The binder covers a largely helical face of a 3'-5' exonuclease from Pseudorhodobacter sp., where an exposed hydrophobic patch is bordered by loops and charged side chains. It is an 83-residue minibinder that starts with its second and third helices against this face.

Target sequence: MSIIVVYDCEYLTKEGAMGRLWSGHDDPDPIVVQIGAVLLDLDANASIIDEIKIYIKPQDRNGVPYQLDPYFTDLTGISNEDIDKKAVDLASALHQFDAFSRGATFWSWGKDELFALGVSCFLRGIAPPISPRRFGNLKRALRQAGMPETEIKSTSSGELADYYGVGCASLSKHDGLDDAISLARAVGHLMGQGQLTAESFGMTTQETSGAHMAAPQVAKSR

Starting binder: RDFFEELMEILESKDRDDADLVLADAFEYMFKQAKKLKGSDDEERDKYFRRFMRLFLLMINYFDDGGDEDDLEEIIDALREFA

The predicted pose of the binder on its target:
Amino acid sequence: MSIIVVYDCEYLTKEGAMGRLWSGHDDPDPIVVQIGAVLLDLDANASIIDEIKIYIKPQDRNGVPYQLDPYFTDLTGISNEDIDKKAVDLASALHQFDAFSRGATFWSWGKDELFALGVSCFLRGIAPPISPRRFGNLKRALRQAGMPETEIKSTSSGELADYYGVGCASLSKHDGLDDAISLARAVGHLMGQGQLTAESFGMTTQETSGAHMAAPQVAKSR
Amino acid sequence: RDFFEELMEILESKDRDDADLVLADAFEYMFKQAKKLKGSDDEERDKYFRRFMRLFLLMINYFDDGGDEDDLEEIIDALREFA
């Protein structure tokens, strides 16, 4: 069975933060608060075989909790009460996420999610437990499948199913799981039309094989 | 020897097929450097983190959103300031 994870994250933000590259005086660090993910069977046109939603305590580098501000809650539907009742620490969340994957690769709409996970790990002082080489980019896969660059740039993860006419009115934009389901429905549509295949999701994930695939080495020895 | 020289070569080629692996290498480099900063004062660590965070975001925007020569030049300038 060829499987992948498709996921989306909700992370602390403020209006315009991405365009400012998170450099504004009042911009928060993009600390991950929620992971939404689905497990896809690529041999069954990306049918969803499992799903998970994980809430993560938003803590600074000293472990002090952030309070979610109203902008974030209005955008995502995630409240301080949700965090109080549901959230786990970052290390636990990443263990659950990796266990959910069954060793598969992880695919998101762009790499902001991997970046936010990295920021989260850095600020909490933990080594990332999941190799970044296991993270692929759905924007690359869909670009290769023929999605125009201008549409990739203007379409969010939550809008992607709507773009392909396979949306569902019950999905809430900016909910991590519902955004991941939007991505999964788009992938399933394209696989059903033969525009994506299991080979579209190939990447080097075999760090324990005898040969590393063609990634540049850091700190090469002479 | 130098990760930044390899990154520059890949960026100048505009080869998006390698982007996931370049970003993975940048991610691993960030955490290797963070390890070397253990014991530094908090201000020095934060300054280094902010510069690296900016560089990584510029690379993501370039690869994810179809960046142009101006975006690439901004990445190159950020790399030069790292030294």
């Amino acid at each position: 069975m060829s499987i992948i994870v498709v996921y989306d994250c909700e992370y602390l933000t403020k209006e315009g933060a991405m365009g400012r590259l998170w450099s504004g005086h009042d911009d928060p660090d993009p600390i991950v608060v929620q992971i939404g993910a689905v497990l896809l069977d690529l041999d069954a046109n990306a049918s969803i075989i499992d799903e998970i939603k994980i809430y993560i305590k938003p803590q600074d580098r000293n472990g002090v909790p952030y309070q979610l501000d109203p902008y974030f809650t209005d955008l995502t539907g995630i409240s301080n009460e949700d965090i109080d009742k549901k959230a786990v620490d970052l290390a636990s969340a990443l263990h659950q996420f990796d266990a959910f994957s069954r060793g598969a690769t992880f695919w998101s709409w762009g790499k902001d999610e991997l970046f936010a996970l990295g920021v989260s790990c850095f600020l909490r002082g933990i080594a990332p437990p999941i190799s970044p080489r296991r993270f692929g980019n759905l924007k690359r896969a869909l670009r290769q499948a023929g999605m125009p660059e201008t549409e990739i740039k203007s379409t969010s993860s939550g809008e992607l199913a709507d773009y392909y006419g396979v949306g569902c009115a019950s999905l809430s934009k900016h909910d991590g799981l519902d955004d991941a389901i939007s991505l999964a429905r788009a992938v399933g549509h394209l696989m059903g039309q033969g525009q994506l295949t299991a080979e579209s999701f190939g990447m080097t994930t075999q760090e324990t094989s005898g040969a590393h695939m063609a990634a540049p080495q850091v700190a090469k020895s002479r | 020897r130098d990760f930044f020289e390899e990154l520059m070569e890949i960026l100048e080629s505009k080869d998006r097929d390698d982007a996931d692996l370049v970003l993975a290498d940048a991610f691993e480099y960030m955490f290797k450097q963070a390890k070397k900063l253990k014991g530094s004062d908090d201000e020095e660590r934060d300054k280094y983190f902010r510069r690296f965070m900016r560089l990584f975001l510029l690379m993501i925007n370039y690869f994810d959103d179809g960046g142009d020569e101006d975006d690439l030049e901004e990445i190159i300038d950020a790399l030069r300031e790292f030294a």

All structures and outcomes here come from computational predictions of the interface, not from measurement. Replacements are always in the binder, and each variant is built on the best design so far and compared with it.

## Variant 1

Q: What do L21F, F27Y, F49L and R54M do to the starting design?

A: They are predicted to be harmless, leaving the start as the best design so far. In helix 2, Y27 keeps the old ring's contacts with target L114, G118, P128 and P132, while F21 settles against target R133 and T204. In helix 3, L49 loses target V119, and position 54 stays peripheral. Small gains and losses may cancel.

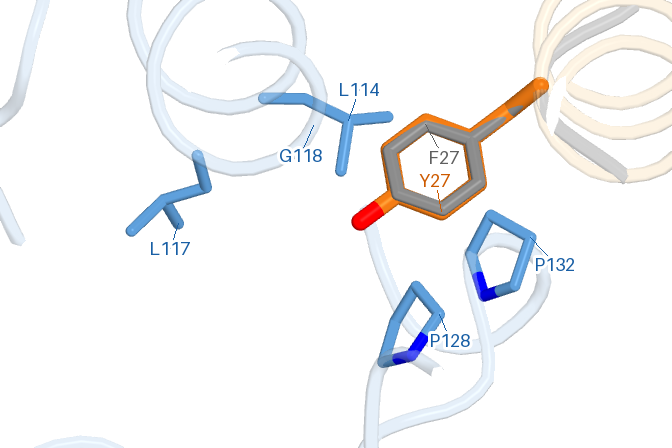
F27Y is shown beside target L114, G118, P128 and P132, with the old side chain gray, the new one orange and target residues blue. The close-ups each come from a single predicted structure, whose polar contacts are dashed; the discussion ignores those that don't recur across predictions.

## Variant 2

Q: How does the binder fare with R16Q, Y29I, L57R and D64P?

A: Predicted affinity falls sharply, and the binder shifts. Q16 loses the salt bridge to target E149, and R57 leaves target L21 and W22. P64 gives up hydrogen bonds to target K111, N137 and R143, and proline may also distort the end of helix 3. Position 29 has no lasting contact either way.

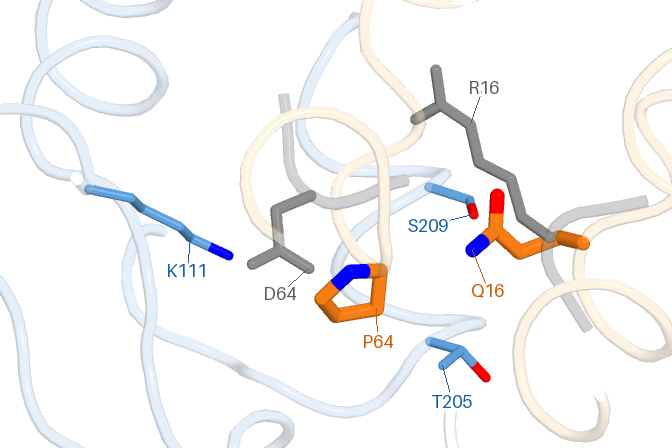
D64P and R16Q are shown with target K111, T205 and S209, the old binder laid onto the new pose.

## Variant 3

Q: What follows from D25I, E28W, R54Y and D64L?

A: The predicted effect is strongly negative, with no reliable placement of the binder. D25 and E28 both paired with target R133, and D64 sat against target K139. Uncharged replacements probably suit this basic border poorly, though the tyrosine at peripheral position 54 may contribute.

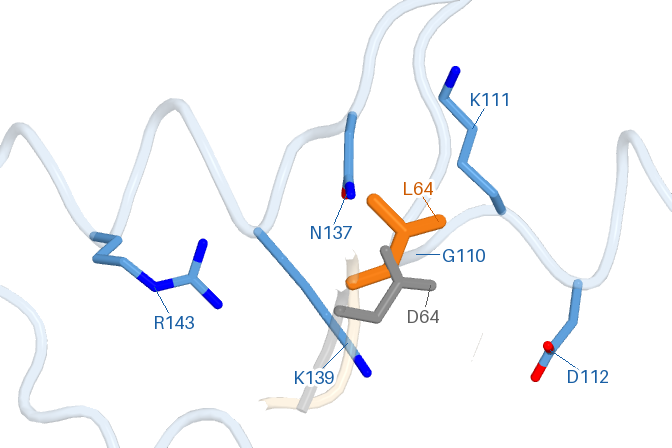
D64L is shown near target K111, N137, K139 and R143, the variant laid onto the earlier design's pose.

## Variant 4

Q: What is the effect of I10L with F56K?

A: The pair is predicted to weaken binding greatly, leaving the binder's position uncertain. I10, in helix 1, had no lasting target contact, whereas F56 rested on target F115. Lysine is the likelier cause, since it brings charge to a hydrophobic contact close to target K111.

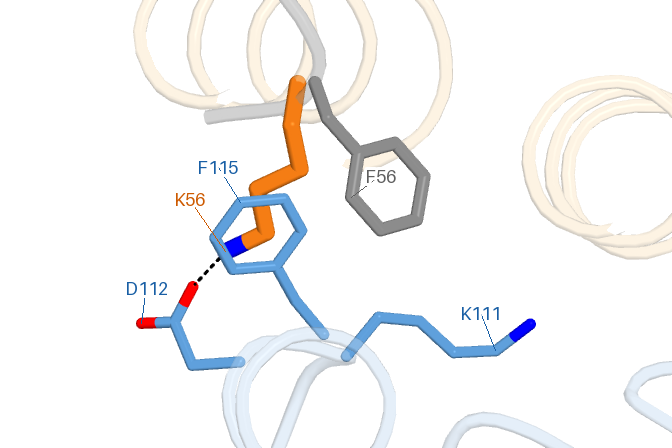
F56K is shown with target K111, D112 and F115.

## Variant 5

Q: Where do F31L and F49Q lead?

A: Predicted affinity rises, making this the best design so far. Q49 gives up target V119 but stays against F122 and L123, and adds hydrogen bonds to target D29 and R61. An amide plausibly suits this boundary between hydrophobic and charged surface. L31 keeps target F122 and P128 while losing G118 and C121. The binder also shifts, so neither replacement can take sole credit.

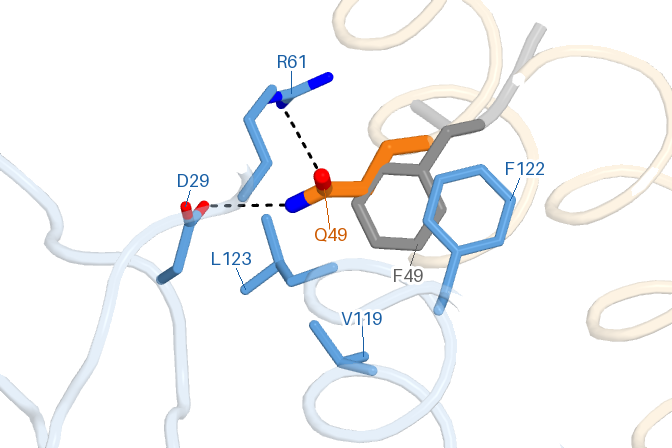
F49Q is shown among target D29, R61, V119, F122 and L123.

## Variant 6

Q: What happens with L37V and L57A?

A: They are predicted to be very harmful. V37, in helix 2, no longer reaches target F122. L57 touched target M18, L21, W22 and F115, of which alanine keeps only L21. The binder moves, and its M53 loses target W22 and F115. The shorter side chains probably leave the hydrophobic patch underfilled.

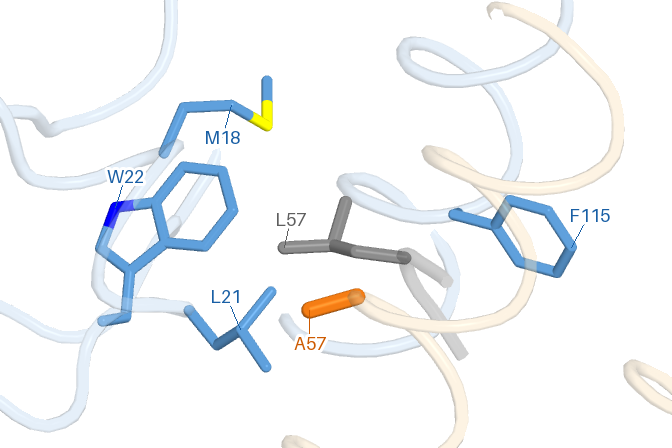
L57A is shown with target M18, L21, W22 and F115.

## Variant 7

Q: How do D18T and F63I change the prediction?

A: They are predicted to strengthen binding, and both are carried forward. Their own contacts explain little: position 18 trades target V218 for a glancing touch on Q206, and I63, previously out of steady contact, only grazes target N137 and R143. The benefit may come from a shifted pose, in which binder E6 hydrogen-bonds to the backbone of target S209 and G210.

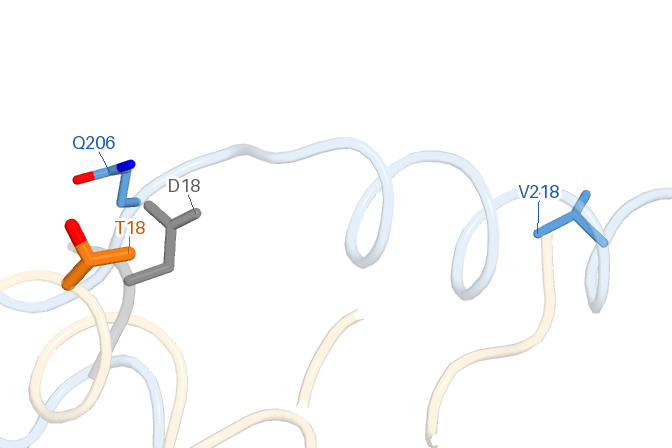
D18T is shown with target Q206 and V218.

## Variant 8

Q: What comes of E6Y, D20E, F27I and M53K?

A: Predicted affinity is far lower, and the pose changes. Y6 loses the backbone hydrogen bonds just gained. E20 loses the aspartate's salt bridges to target K111 and R140 and its hydrogen bond to N137. I27 keeps only target P132. K53 pairs with target D29 but leaves W22, P30 and V119. With so much lost, no single cause stands out.

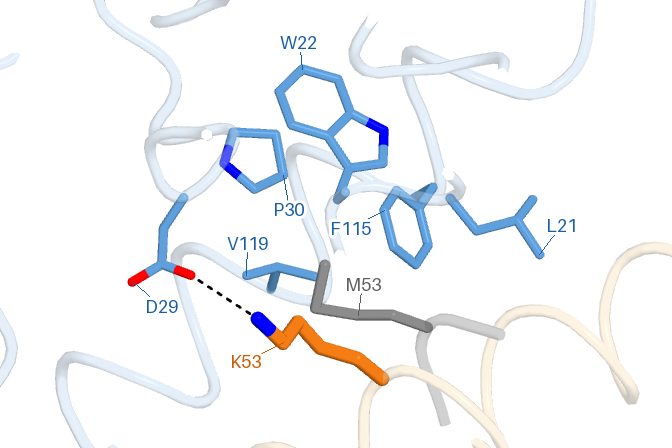
M53K is shown with target W22, D29, P30, F115 and V119.

## Variant 9

Q: What about D17L together with F27I?

A: The predicted effect is strongly negative. D17, in helix 2, formed a salt bridge with target R143 and a hydrogen bond with Q144, neither of which leucine can make. As the binder moves, I27 loses target L114, F115 and G118, keeping P132. Either loss could matter.

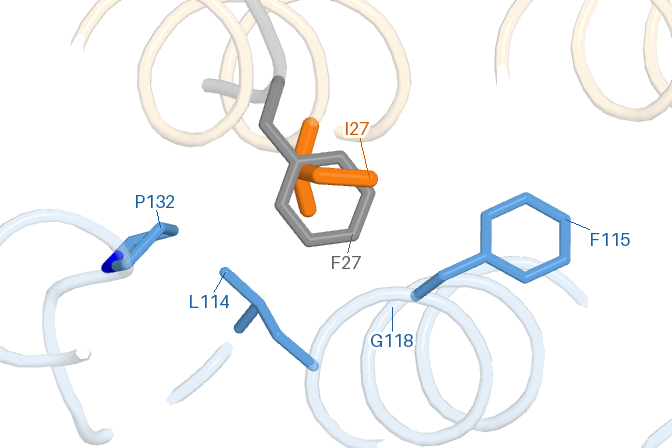
F27I is shown with target L114, F115, G118 and P132.

## Variant 10

Q: How do R1K, M53K, L57G and I60V perform?

A: Predicted affinity falls. In a shifted pose, K53 keeps target W22 but turns from F115 and V119 toward D27 and D29. G57 only brushes target L21, and V60 swaps target K111 and F115 for M18 and D112. All three thus leave F115, a plausible cause. The terminal position 1 had little contact to lose.

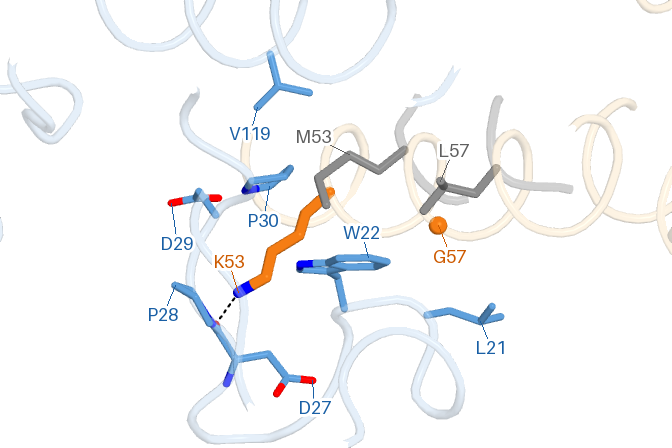
M53K and L57G are shown near target L21, W22, D27, D29 and V119.

## Variant 11

Q: What results from A34E and M53K?

A: They are predicted to weaken binding substantially, and the binder is displaced. E34 still touches target F122, now placing a charge against the ring. K53 forms a salt bridge with target D29 but loses W22, P30, F115 and V119. That ion pair apparently cannot make up for methionine's hydrophobic fit, although E34 may share the blame.

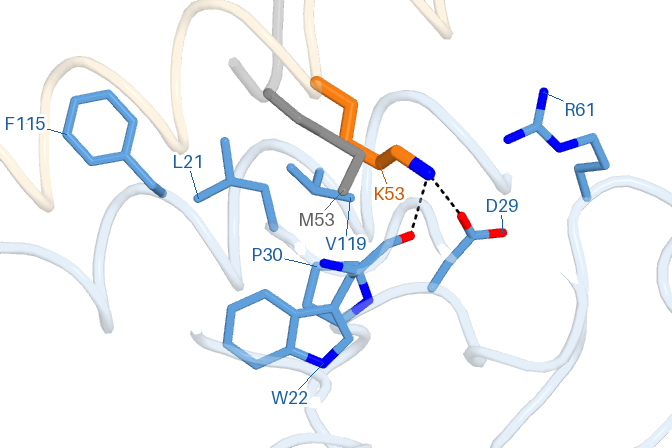
M53K is shown with target W22, D29, P30, F115 and V119.

## Variant 12

Q: What do D20E and R50D do?

A: Predicted affinity drops steeply, and no dependable pose emerges. R50, in helix 3, paired with target D29, which aspartate would repel. E20 keeps its charge but may be too long for the arrangement D20 made with target K111, N137 and R140. The two effects cannot be separated.

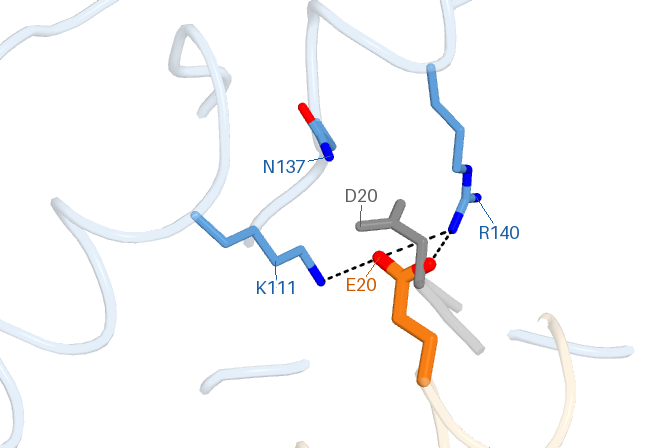
D20E is shown with target K111, N137 and R140.

## Variant 13

Q: How does the design respond to E6S, D46L, Y48F and L58K?

A: This set is predicted to be harmful. S6 no longer contacts target T208, S209 or G210. In helix 3, L46 loses the salt bridge to target R61, F48 slips off target F122, and K58 still touches target L21. Several losses around the rim may add up.

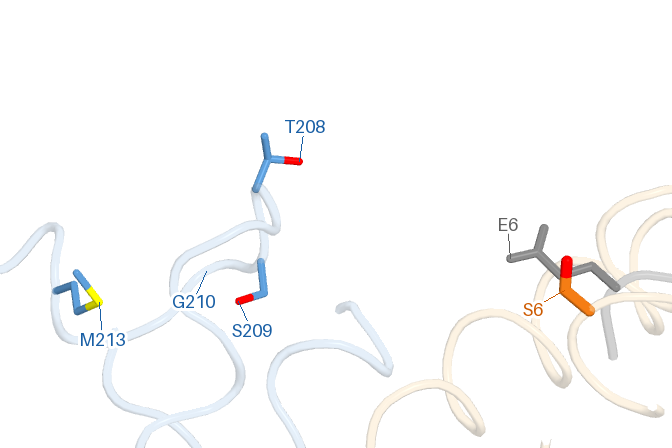
E6S is shown with target T208, S209, G210 and M213.

## Variant 14

Q: What is the outcome of F56R with L57V?

A: The predicted effect is severely negative, and the binder cannot be placed reliably. Both original residues lay on target F115, and L57 also met target L21 and W22. Arginine adds charge there, while valine is shorter and less favorable in a helix, so both may erode the hydrophobic contact.

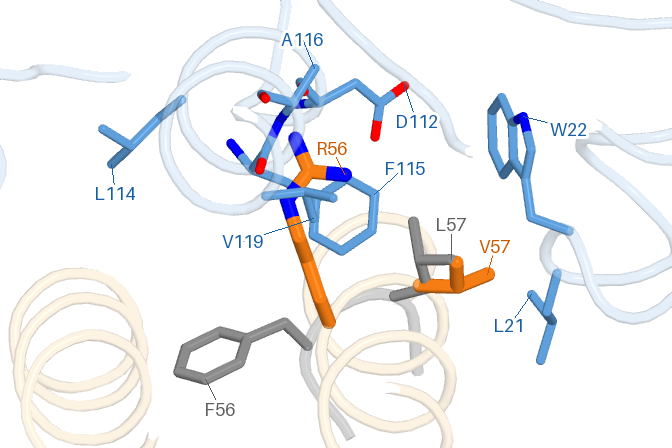
L57V and F56R are shown near target L21, W22 and F115, the variant laid onto the earlier design's pose.

## Variant 15

Q: What follows from E28N and R54Y?

A: Predicted affinity is much lower, with no trustworthy pose. E28 hydrogen-bonded to target S131 and rested on P132, which the shorter asparagine may not reach. R54 only grazed target L21, so its contacts explain little. Variant 3 also combined R54Y with a replacement at 28, leaving their roles entangled.

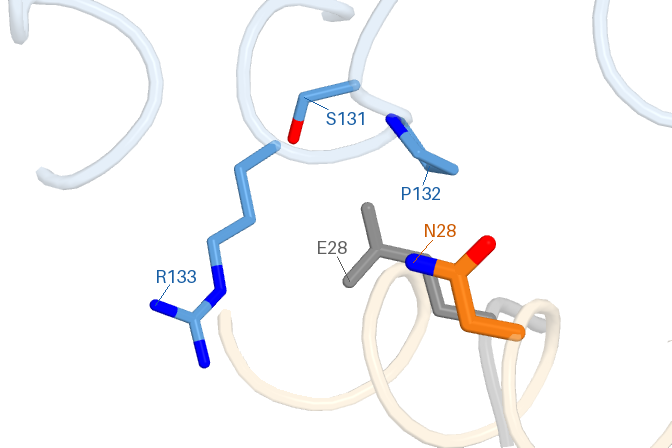
E28N is shown with target S131, P132 and R133.

## Variant 16

Q: What do E12G, L23F, F27I and F56L bring?

A: They are predicted to be helpful, and this becomes the best design so far. L23 touched only target K111, whereas F23 also covers L114 and F115. I27 gives up target F115 but holds L114, G118 and P132, and L56 stays on F115. Position 12 remains out of contact.

F27I appeared in two much poorer variants, so context seems to matter: the new ring at 23, one helical turn away, may cover what the smaller residue vacates. The shifted pose also loses binder E6's hydrogen bonds, suggesting they are dispensable here.

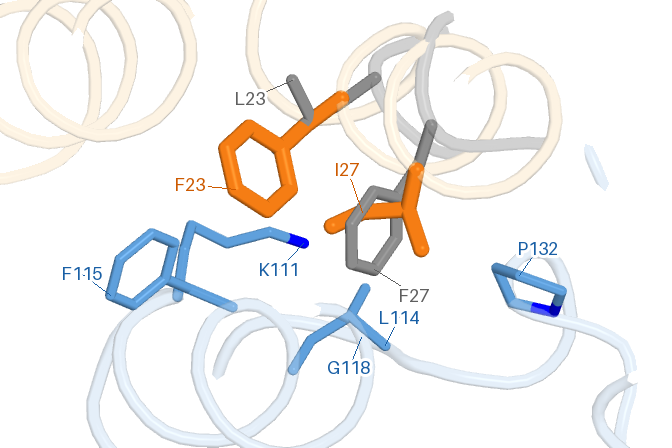
F27I and L23F are shown with target K111, L114, F115, G118 and P132.

## Variant 17

Q: What is the effect of E6F and L21I?

A: Predicted affinity is about the same, and the best design so far stands. Position 6 has no lasting contact before or after, and position 21 loses only a faint touch on target R140. Neither seems to contribute much in this pose.

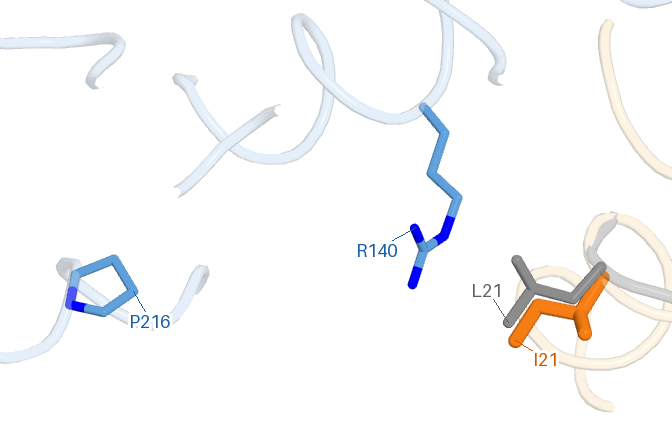
L21I is shown with target R140 and P216.

## Variant 18

Q: What happens with D17I, R50E, M53K and L58V?

A: They are predicted to be highly harmful, leaving no credible pose. I17 cannot keep the salt bridge to target R143, and E50 would repel its former partner, target D29. K53 charges a position that rested on target W22 and F115, and V58 shortens a side chain that touched target L21. Any of these could contribute.

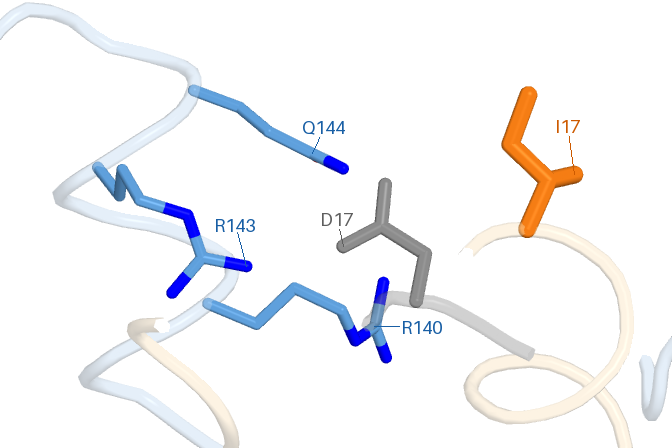
D17I is shown with target R140, R143 and Q144, the variant laid onto the earlier design's pose.

## The resulting design

Variant 16 is the best overall, with a confidently modelled interface and far higher predicted affinity than the start. It carries E12G, D18T, L23F, F27I, F31L, F49Q, F56L and F63I.

Final binder: RDFFEELMEILGSKDRDTADLVFADAIEYMLKQAKKLKGSDDEERDKYQRRFMRLLLLMINYIDDGGDEDDLEEIIDALREFA

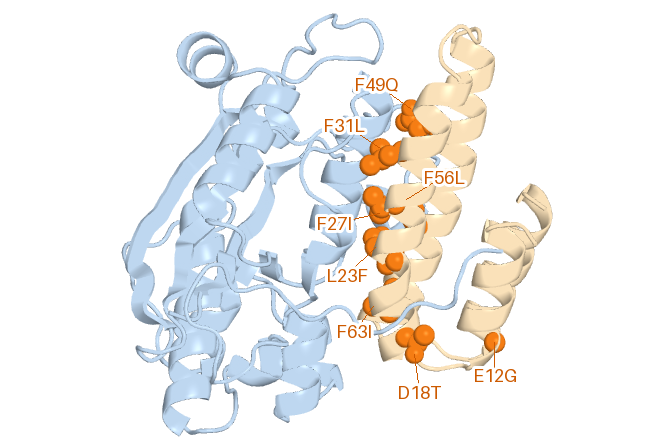
The whole final complex is shown with the target pale blue, the binder pale orange and side chains that differ from the start as orange spheres.

## What this target wants

The predictions favor hydrophobic cover over the central patch. Binder F23, I27, M53, L56, L57 and I60 cover target L114, F115 and the neighboring L21 and W22, while binder M30, L31, A34 and L37 gather around target F122. At the patch's edge, binder Q49 combines packing with hydrogen bonds.

Around the rim, they favor complementary charge: binder D17, D20, D25, E28 and D64 facing target R143, R140, K111, R133 and K139, binder D46 facing target R61, and binder R50 facing target D29.

They disfavor positive charge at binder positions 53, 56 and 57, shortening L57, reversing the charge at 50, lengthening D20 and removing the acids at 17, 28 or 64. Because every variant combined several replacements, these preferences are inferences from recurring patterns.